Designing a minibinder against a putative pre-16S rRNA nuclease

The target is a bacterial putative pre-16S rRNA nuclease.

Target sequence: MRVMALDVGERRIGVALSDPLGSFAQPHATVAVAGRRRDVERLAAIAREHQVEEVVVGLPLHLDGGEGEAARRARRLGGALAAALGCRVTYWDERLTTVQAERALLEGGVRRRRRKGVVDQVAAALILQAYLDSRAPEGLDDPEPRLP

Starting binder: NEELEELEEELQKKLHKAMNEVTEIAQKILKEAEKKFREAQKEFGEDEEEKRRFREWKKRFKVGVILIHKPLELGVADKKDELREEFAKKQ

Folding the sequences together gives this model.
């Protein structure tokens, strides 16, 4: 079961993919924002090419848990993508990951604008890995899967 | 510029191959670690604190593997810039 994760920003969308078993996240691509319809087309193409069965969309919530325009933008993109692919879309609270701290470190040493997409891809992978870890039974230690 | 595009595509393929190899090695390491942890739990009994420490190690290991991708991507980006500069001189 391959999962795709998105780090949705104003200018760029970072994309990460899991392995087919849904265990490891890997940075994959960065998509320049060009409008919801075109963004959905490009992201859906990636999802279909890699036989993605679930999409995780990071939600950039305010510290108090409230949703601002960035979170609403992410939700609108996720909803449109769910309709286009017919697959499950899950929203992941970015506060539940080390993405914020890691993003600052990742941006360190990245001075050129053309390189900022690398940060977005890695951030998407960190989001995806946190999601995969939260879903997985604690592998070795879980006596049985909770539900399929 | 067809030649430039072809060279950049080759670099991108090499990047993806290297990233995949890193992930595959990491998966093997993790699988072996999980196997050995299971064997120890069977032989010496389950210990909840050891389970917790192993889970934390796995999470940190996976994050570390993801972070290896940044220098790989930046290195390829630098190589692409070098190619673009060489082709600009020929133009």
């Amino acid at each position: 079961m391959r999962v795709m994760a998105l780090d949705v920003g104003e200018r760029r969308i970072g994309v990460a993919l899991s392995d087919p078993l849904g265990s490891f996240a890997q940075p994959h691509a960065t998509v320049a924002v060009a409008g919801r319809r075109r963004d959905v087309e490009r992201l859906a193409a990636i999802a279909r090419e890699h036989q993605v069965e679930e999409v995780v969309v990071g939600l950039p919530l305010h510290l108090d848990g409230g949703e601002g325009e960035a979170a609403r933008r992410a939700r609108r993109l996720g909803g449109a993508l769910a309709a286009a692919l017919g697959c499950r879309v899950t929203y992941w609270d970015e506060r539940l990951t080390t993405v914020q701290a890691e993003r600052a470190l990742l941006e360190g040493g990245v001075r050129r604008r053309r390189r900022k997409g690398v940060v977005d891809q890695v951030a998407a992978a960190l989001i995806l890995q946190a999601y995969l870890d939260s879903r997985a039974p604690e592998g070795l230690d879980d006596p049985e899967p909770r539900l399929p | 510029n067809e030649e430039l595009e072809e060279l950049e595509e080759e670099l991108q393929k090499k990047l993806h191959k290297a990233m995949n190899e890193v992930t595959e090695i990491a998966q093997k390491i993790l699988k072996e670690a999980e196997k050995k942890f299971r064997e120890a739990q069977k032989e010496f009994g389950e210990d909840e604190e050891e389970k917790r420490r192993f889970r934390e190690w796995k999470k940190r290991f996976k994050v570390g593997v993801i972070l290896i991708h940044k220098p790989l991507e930046l290195g390829v980006a630098d190589k692409k810039d070098e190619l673009r500069e060489e082709f600009a001189k020929k133009q």

All structures here are computed, and every effect on binding is a prediction drawn from them, not a measurement.

1. When you put A26->S + F54->L + F61->R into the binder, predicted affinity falls sharply. In the starting binder, A26 rests against target F24, F61 grazes the same ring, and F54 covers target L140. The mutant cannot be placed reliably, so there are no new contacts to read. Polar groups around F24 may be unwelcome, but the replacements cannot be separated. The start remains the running best.

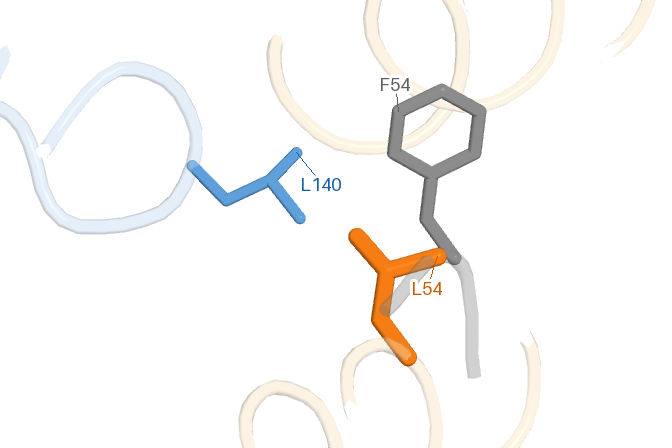
F54->L beside target L140, with the old side chain in gray, the new one in orange and the target in blue. Here and below, any dashes link polar atoms that lie close in one sampled model; a bond that most other predictions lack is treated as absent in the text.

2. In silico, F61->I + R84->Y should lower affinity for the target. I61 gives up the light touch on target F24, and Y84 removes a positive charge near target R114 without finding a partner. Elsewhere, binder M19, Q27 and I66 lose contact with target Q26, D19 and A25, respectively, which may outweigh any relief from repulsion. Neither replacement is kept.

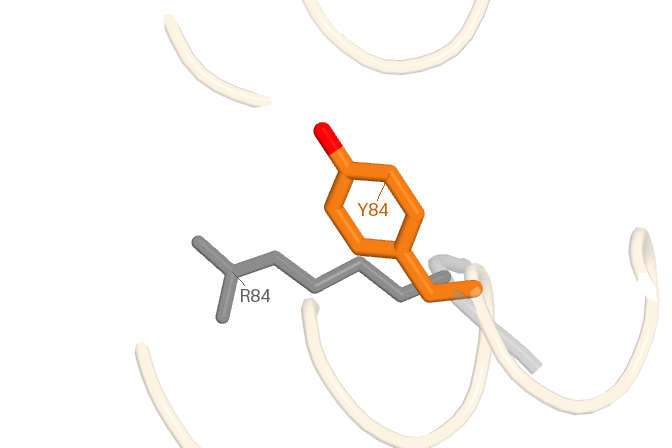
R84->Y, with the old binder laid onto the new pose and no target residue near enough to draw.

3. There is reason to expect that Q27->M + K70->F makes binding stronger. Binder K70 hydrogen-bonds to the target backbone at L106 and G108. The phenyl ring gives that up, keeps target L106 and V118, and adds V110, V119 and V122, a nonpolar patch that plausibly suits it better than a charge. Binder M27 trades a hydrogen bond to target D19 for packing and stays against F24. Either could contribute, and both enter the running best.

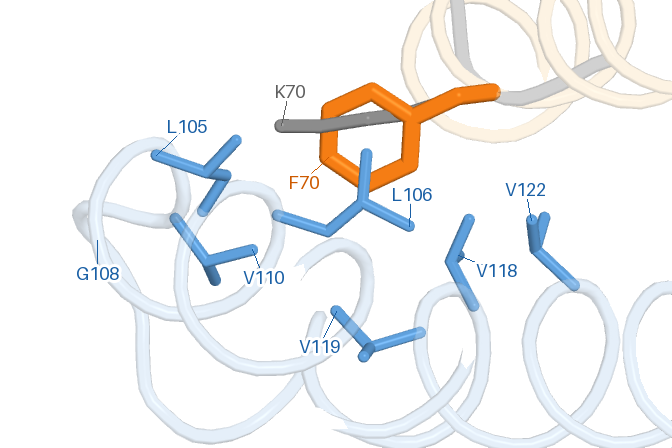
K70->F among target L105, L106, G108, V110, V118, V119 and V122.

4. Carrying E56->T + H69->W, the modelled complex appears about as stable as the running best. Binder position 56 has no lasting contact either way. Tryptophan keeps the histidine's contact with target P27 and extends to Q26, but the extra surface brings no evident gain, and the pair is left behind.

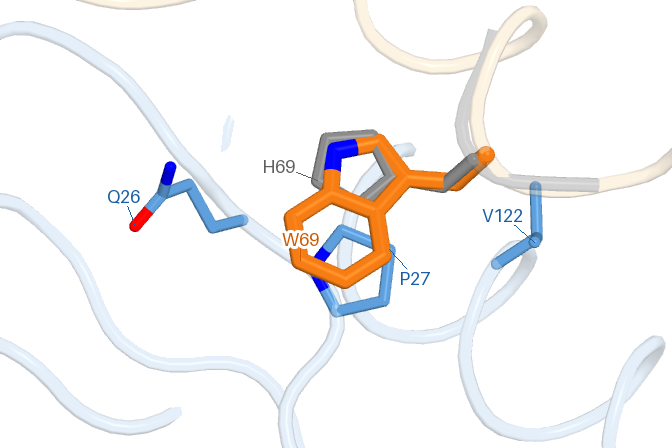
H69->W with target Q26, P27 and V122.

5. In the T23->N + V63->I + L74->D mutant, predicted recognition of the target is far poorer than in the running best. N23 and I63 keep their predecessors' partners. Binder L74 lies against target R115 and V118, whereas aspartate makes only a salt bridge to R115. Losing that nonpolar cover is one possible cost, and binder R55 also loses a salt bridge to target D141. The running best stands.

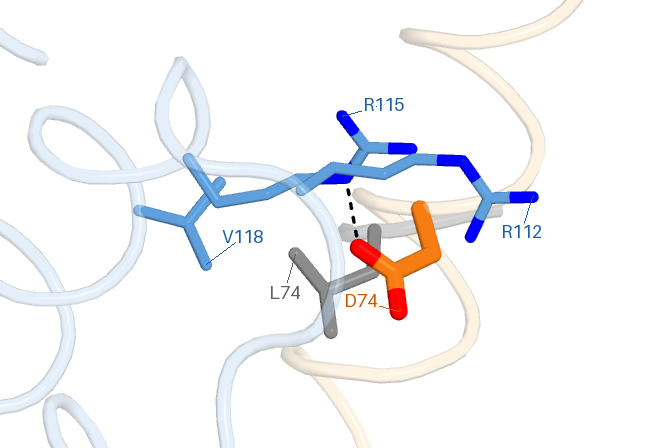
L74->D with target R112, R115 and V118.

6. When A26->G + E34->Q is applied, contact with the target is expected to strengthen. Glycine gives up the alanine's contact with target F24. Binder E34 has no steady partner in the running best, while Q34 hydrogen-bonds to target D141, as a neutral amide can more readily do than another acid. The binder also shifts, so the cause may not be local. Both replacements are carried forward.

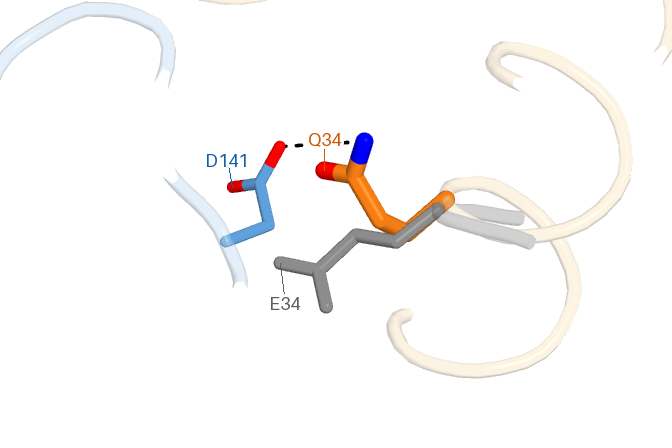
E34->Q beside target D141.

7. When you put N20->D + K58->Q + E73->M into the binder, computed affinity rises. D20 preserves the hydrogen bond to target Q26, and Q58 drops the lysine's salt bridge to target D141. Where binder E73 meets only target V118, methionine also reaches P27 and Q121. A flexible, uncharged side chain on this largely nonpolar surface is an attractive explanation, though it is not tested alone. All three join the running best.

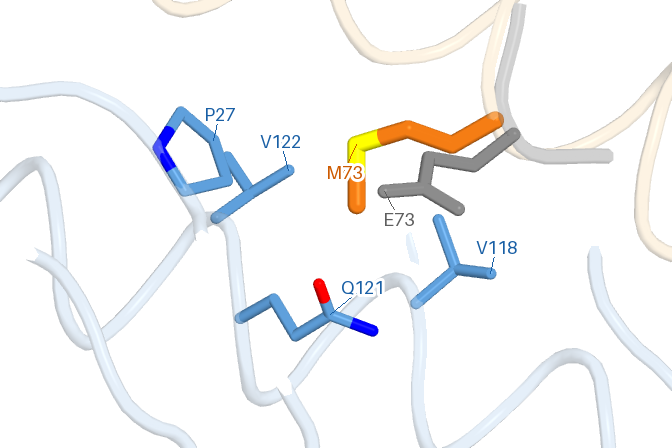
E73->M with target P27, V118, Q121 and V122.

8. In silico, K42->R + R55->T + R60->A should lower affinity substantially. Of the original binder residues, only R55 holds on to the target, at E138 and G139. The mutant settles into no trustworthy arrangement, so the contacts cannot say which replacement does the damage. It is set aside.

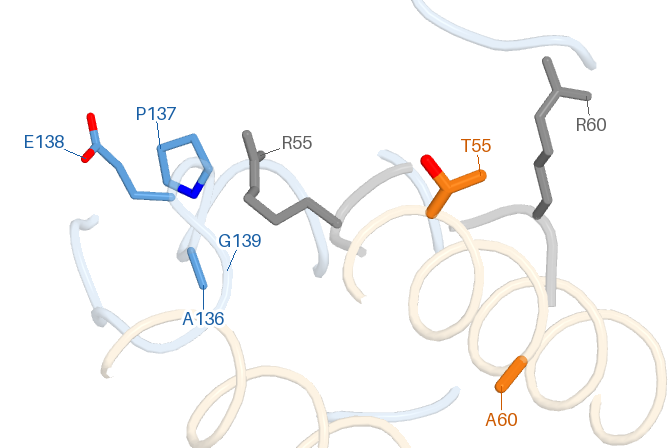
R55->T + R60->A, with the mutant laid onto the earlier pose beside target A136, P137, E138 and G139.

9. There is reason to expect that E6->R + R55->T + R84->E makes binding much weaker. T55 lets go of target E138 and G139, and R6 stays out of the interface. An acid at binder position 84 might be expected to pair with target R114, but no lasting bridge forms. Binder M19 and D20 lose their hold on the target's Q26–P27 strand, which may matter more. Nothing is retained.

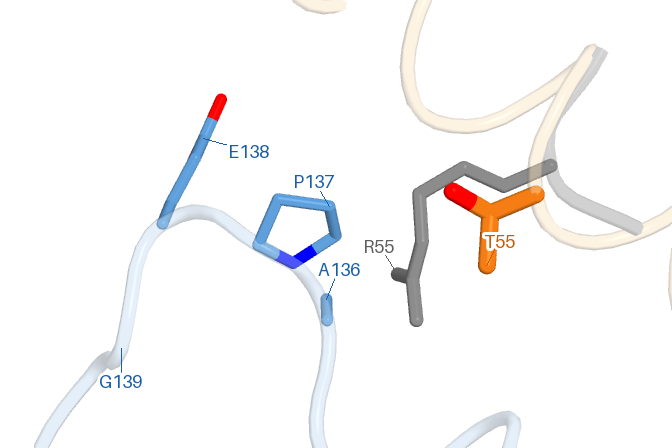
R55->T with target A136, P137, E138 and G139.

10. Carrying E49->K + H69->Q, the modelled complex appears far less stable than the running best. Binder position 49 has no steady partner before or after. The H69 ring lies against target Q26 and P27, whereas glutamine offers only a hydrogen bond to Q26, and binder M19 and D20 again come off that strand. The ring may help seat this part of the interface. The mutant is dropped.

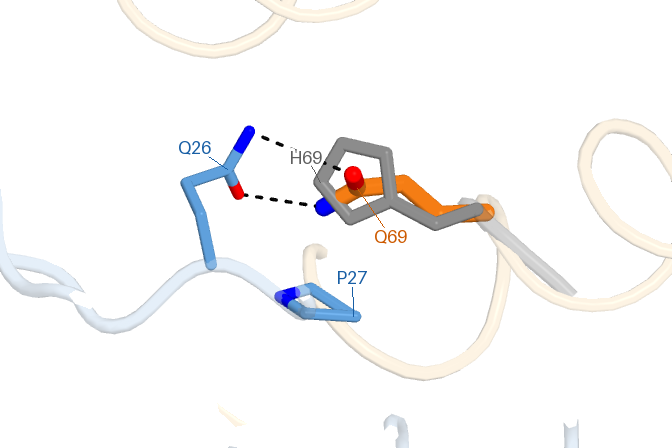
H69->Q beside target Q26 and P27.

11. In the E48->K + R55->T + G75->K mutant, predicted recognition is improved over the running best. Neither lysine engages the target, and T55 again releases target E138 and G139. Binder M73 gains target V122, while binder D81 loses its bridge to target R112. These contacts do not really explain the gain, but R55->T is evidently tolerable here, which casts suspicion on its companions in mutants 8 and 9. This becomes the running best.

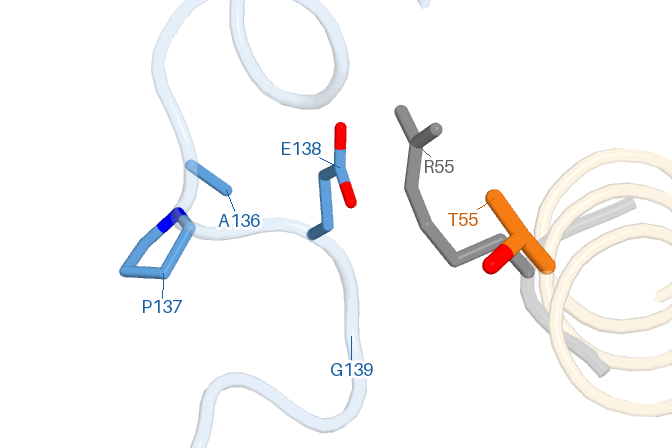
R55->T alongside target A136, P137, E138 and G139.

12. When F61->W + H69->F + D81->F is applied, contact with the target is predicted to weaken greatly. W61 loses target F24, while F69 still meets target P27. Binder D81 bridges target R114 and R115, and phenylalanine merely leans on R114. The binder shifts, and the lost charge pairing is a plausible contributor, though not an isolated one. The running best is unchanged.

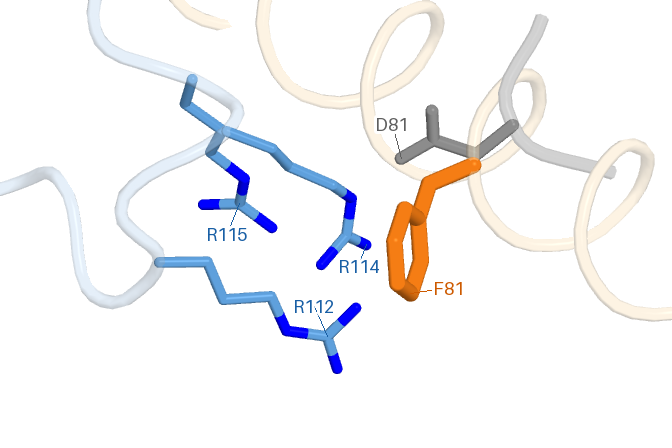
D81->F with target R112, R114 and R115.

13. When you put R38->A + F54->D + I66->F into the binder, predicted affinity falls steeply. Binder R38 and F54 both touch target L140, and I66 nestles among target A25, A125, L126 and Q129. No dependable complex emerges for the mutant, so one can only infer that an acid suits the leucine poorly, or that a ring crowds the isoleucine's site. None is kept.

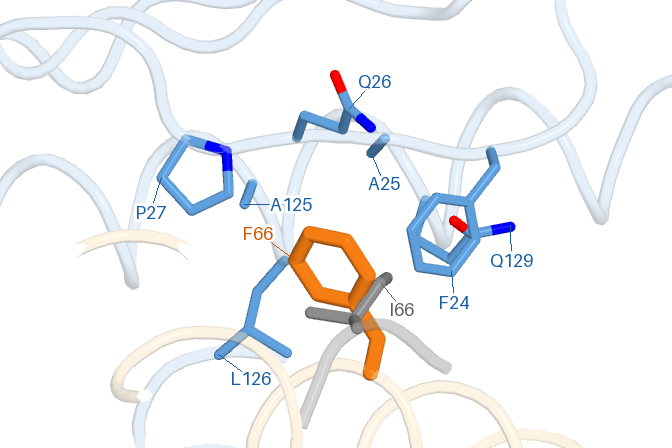
I66->F among target F24, A25, Q26, P27, A125, L126 and Q129.

14. In silico, F54->L + F61->L should lower affinity. Binder F54 reaches target L140 and F61 reaches target F24, but neither leucine maintains the contact, and binder M27 slips off target D19. Both positions stay hydrophobic, so the loss probably reflects reach or shape. The phenylalanines stay.

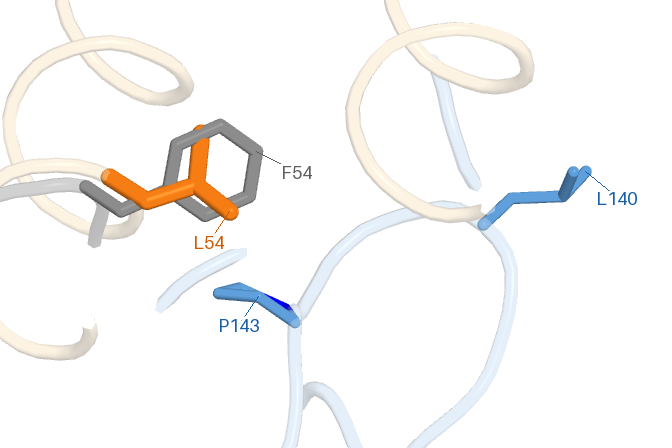
F54->L with target L140 and P143.

15. There is reason to expect that L67->M + H69->Q makes binding much weaker. Binder position 67 moves from target L106 to A104 and L126, and Q69 again exchanges contact with target P27 for a hydrogen bond to Q26. The binder shifts, its H16 leaving target H28 and its M19 leaving target Q26. The resemblance to mutant 10 points toward the shared glutamine without proving it. The pair is discarded.

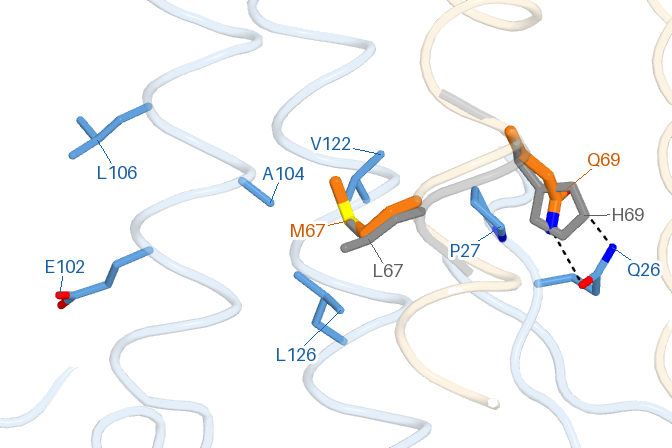
L67->M + H69->Q with target Q26, P27, E102, A104, L106, V122 and L126.

16. Carrying F37->Y + F61->L, the computed complex appears about as stable as the running best. Y37 loses target L140, and L61 only brushes target F24. Unless the replacements offset each other, neither contact is critical, which suggests that F54->L is the costlier change in mutant 14. The running best stays as it is.

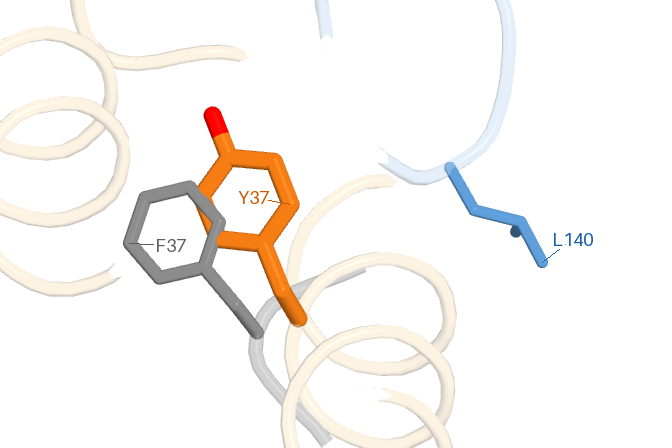
F37->Y beside target L140.

17. In the Q58->S + A77->E + D81->A mutant, modelled recognition is far poorer than in the running best. S58 loses only a faint touch on target G139. Binder A77 sits against target R115, yet glutamate forms no bridge there and just skims V118. A81 forfeits the bridges to target R114 and R115, and the binder shifts, as in mutant 12, strengthening the inference that the aspartate helps anchor it. These replacements go no further.

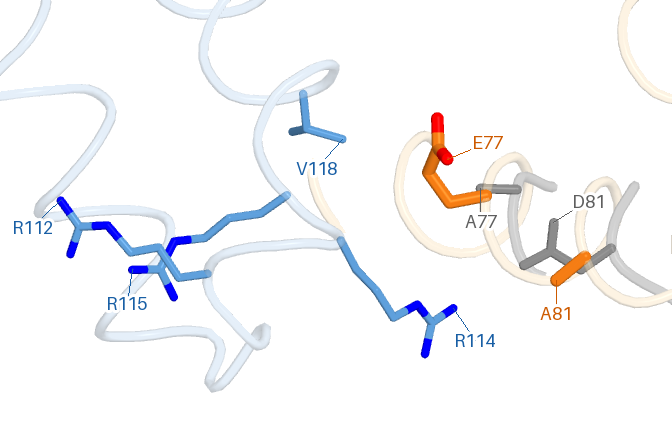
A77->E + D81->A with target R112, R114, R115 and V118.

18. When Q34->H + V63->I is applied, contact with the target is expected to weaken markedly. Binder Q34 lightly touches target G139 and L140, whereas histidine hydrogen-bonds to target D19 and meets F24. I63 keeps target L126. The binder shifts, and its H16 and M19 lose target H28 and Q26, so the new contacts seem to come at the strand's expense. V63->I also appears in mutant 5 and cannot be cleared. Neither is adopted.

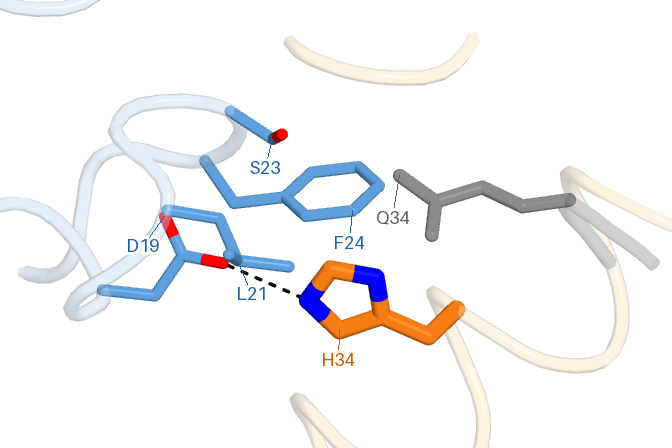
Q34->H, with the old binder laid onto the new pose beside target D19, L21, S23 and F24.

The best design overall is mutant 11, predicted to bind far better than the start. It carries N20->D + A26->G + Q27->M + E34->Q + E48->K + R55->T + K58->Q + K70->F + E73->M + G75->K, and its interface is modelled with confidence.

Final binder: NEELEELEEELQKKLHKAMDEVTEIGMKILKEAQKKFREAQKEFGEDKEEKRRFTEWQKRFKVGVILIHFPLMLKVADKKDELREEFAKKQ

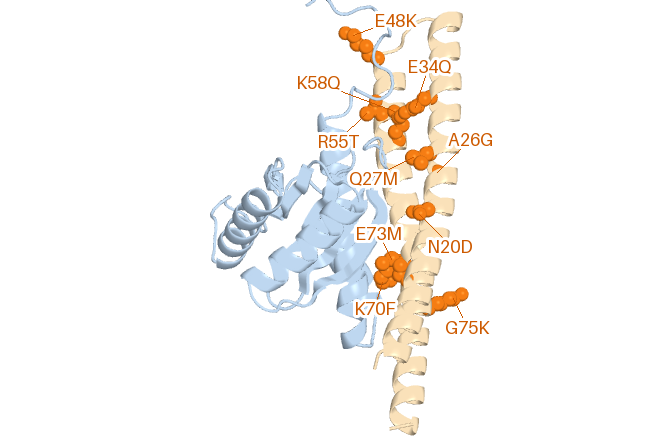
The whole final complex, with the target in pale blue, the binder in pale orange and side chains that differ from the start as orange spheres.

The predictions favor a binder whose second helix presents a long nonpolar face. That means an aromatic ring at 70 against target L106, V110, V118 and V119, and methionine at 73 between target P27 and the helix bearing V118 and V122. Aliphatic side chains flank them, with binder V63 and I66 on target L126 and binder L74 on target V118. Complementary charges sit at the edges, where binder K62 pairs with target D133, D78 with target R115, and D81 with target R114 and R115.

They also favor an intact grip on the target's Q26–H28 strand, through packing from binder H16 and M19, hydrogen bonds from D20 and T23, and a ring at 69, where histidine and tryptophan fare alike. Target F24 is surrounded by the mostly nonpolar binder residues T23, M27, L30, F61 and V65, and target L140 appears best served by keeping phenylalanine at binder position 54.

The models disfavor mutants that put acids at binder positions 54, 74 or 77, remove the acid at 81, enlarge 63 or 66, or place glutamine at 69. Because every mutant combines replacements, these assignments remain inferences. The recurring pattern is that a new hydrogen bond or salt bridge does not rescue predicted affinity when it comes with lost packing on the target's Q26–H28 strand or V118.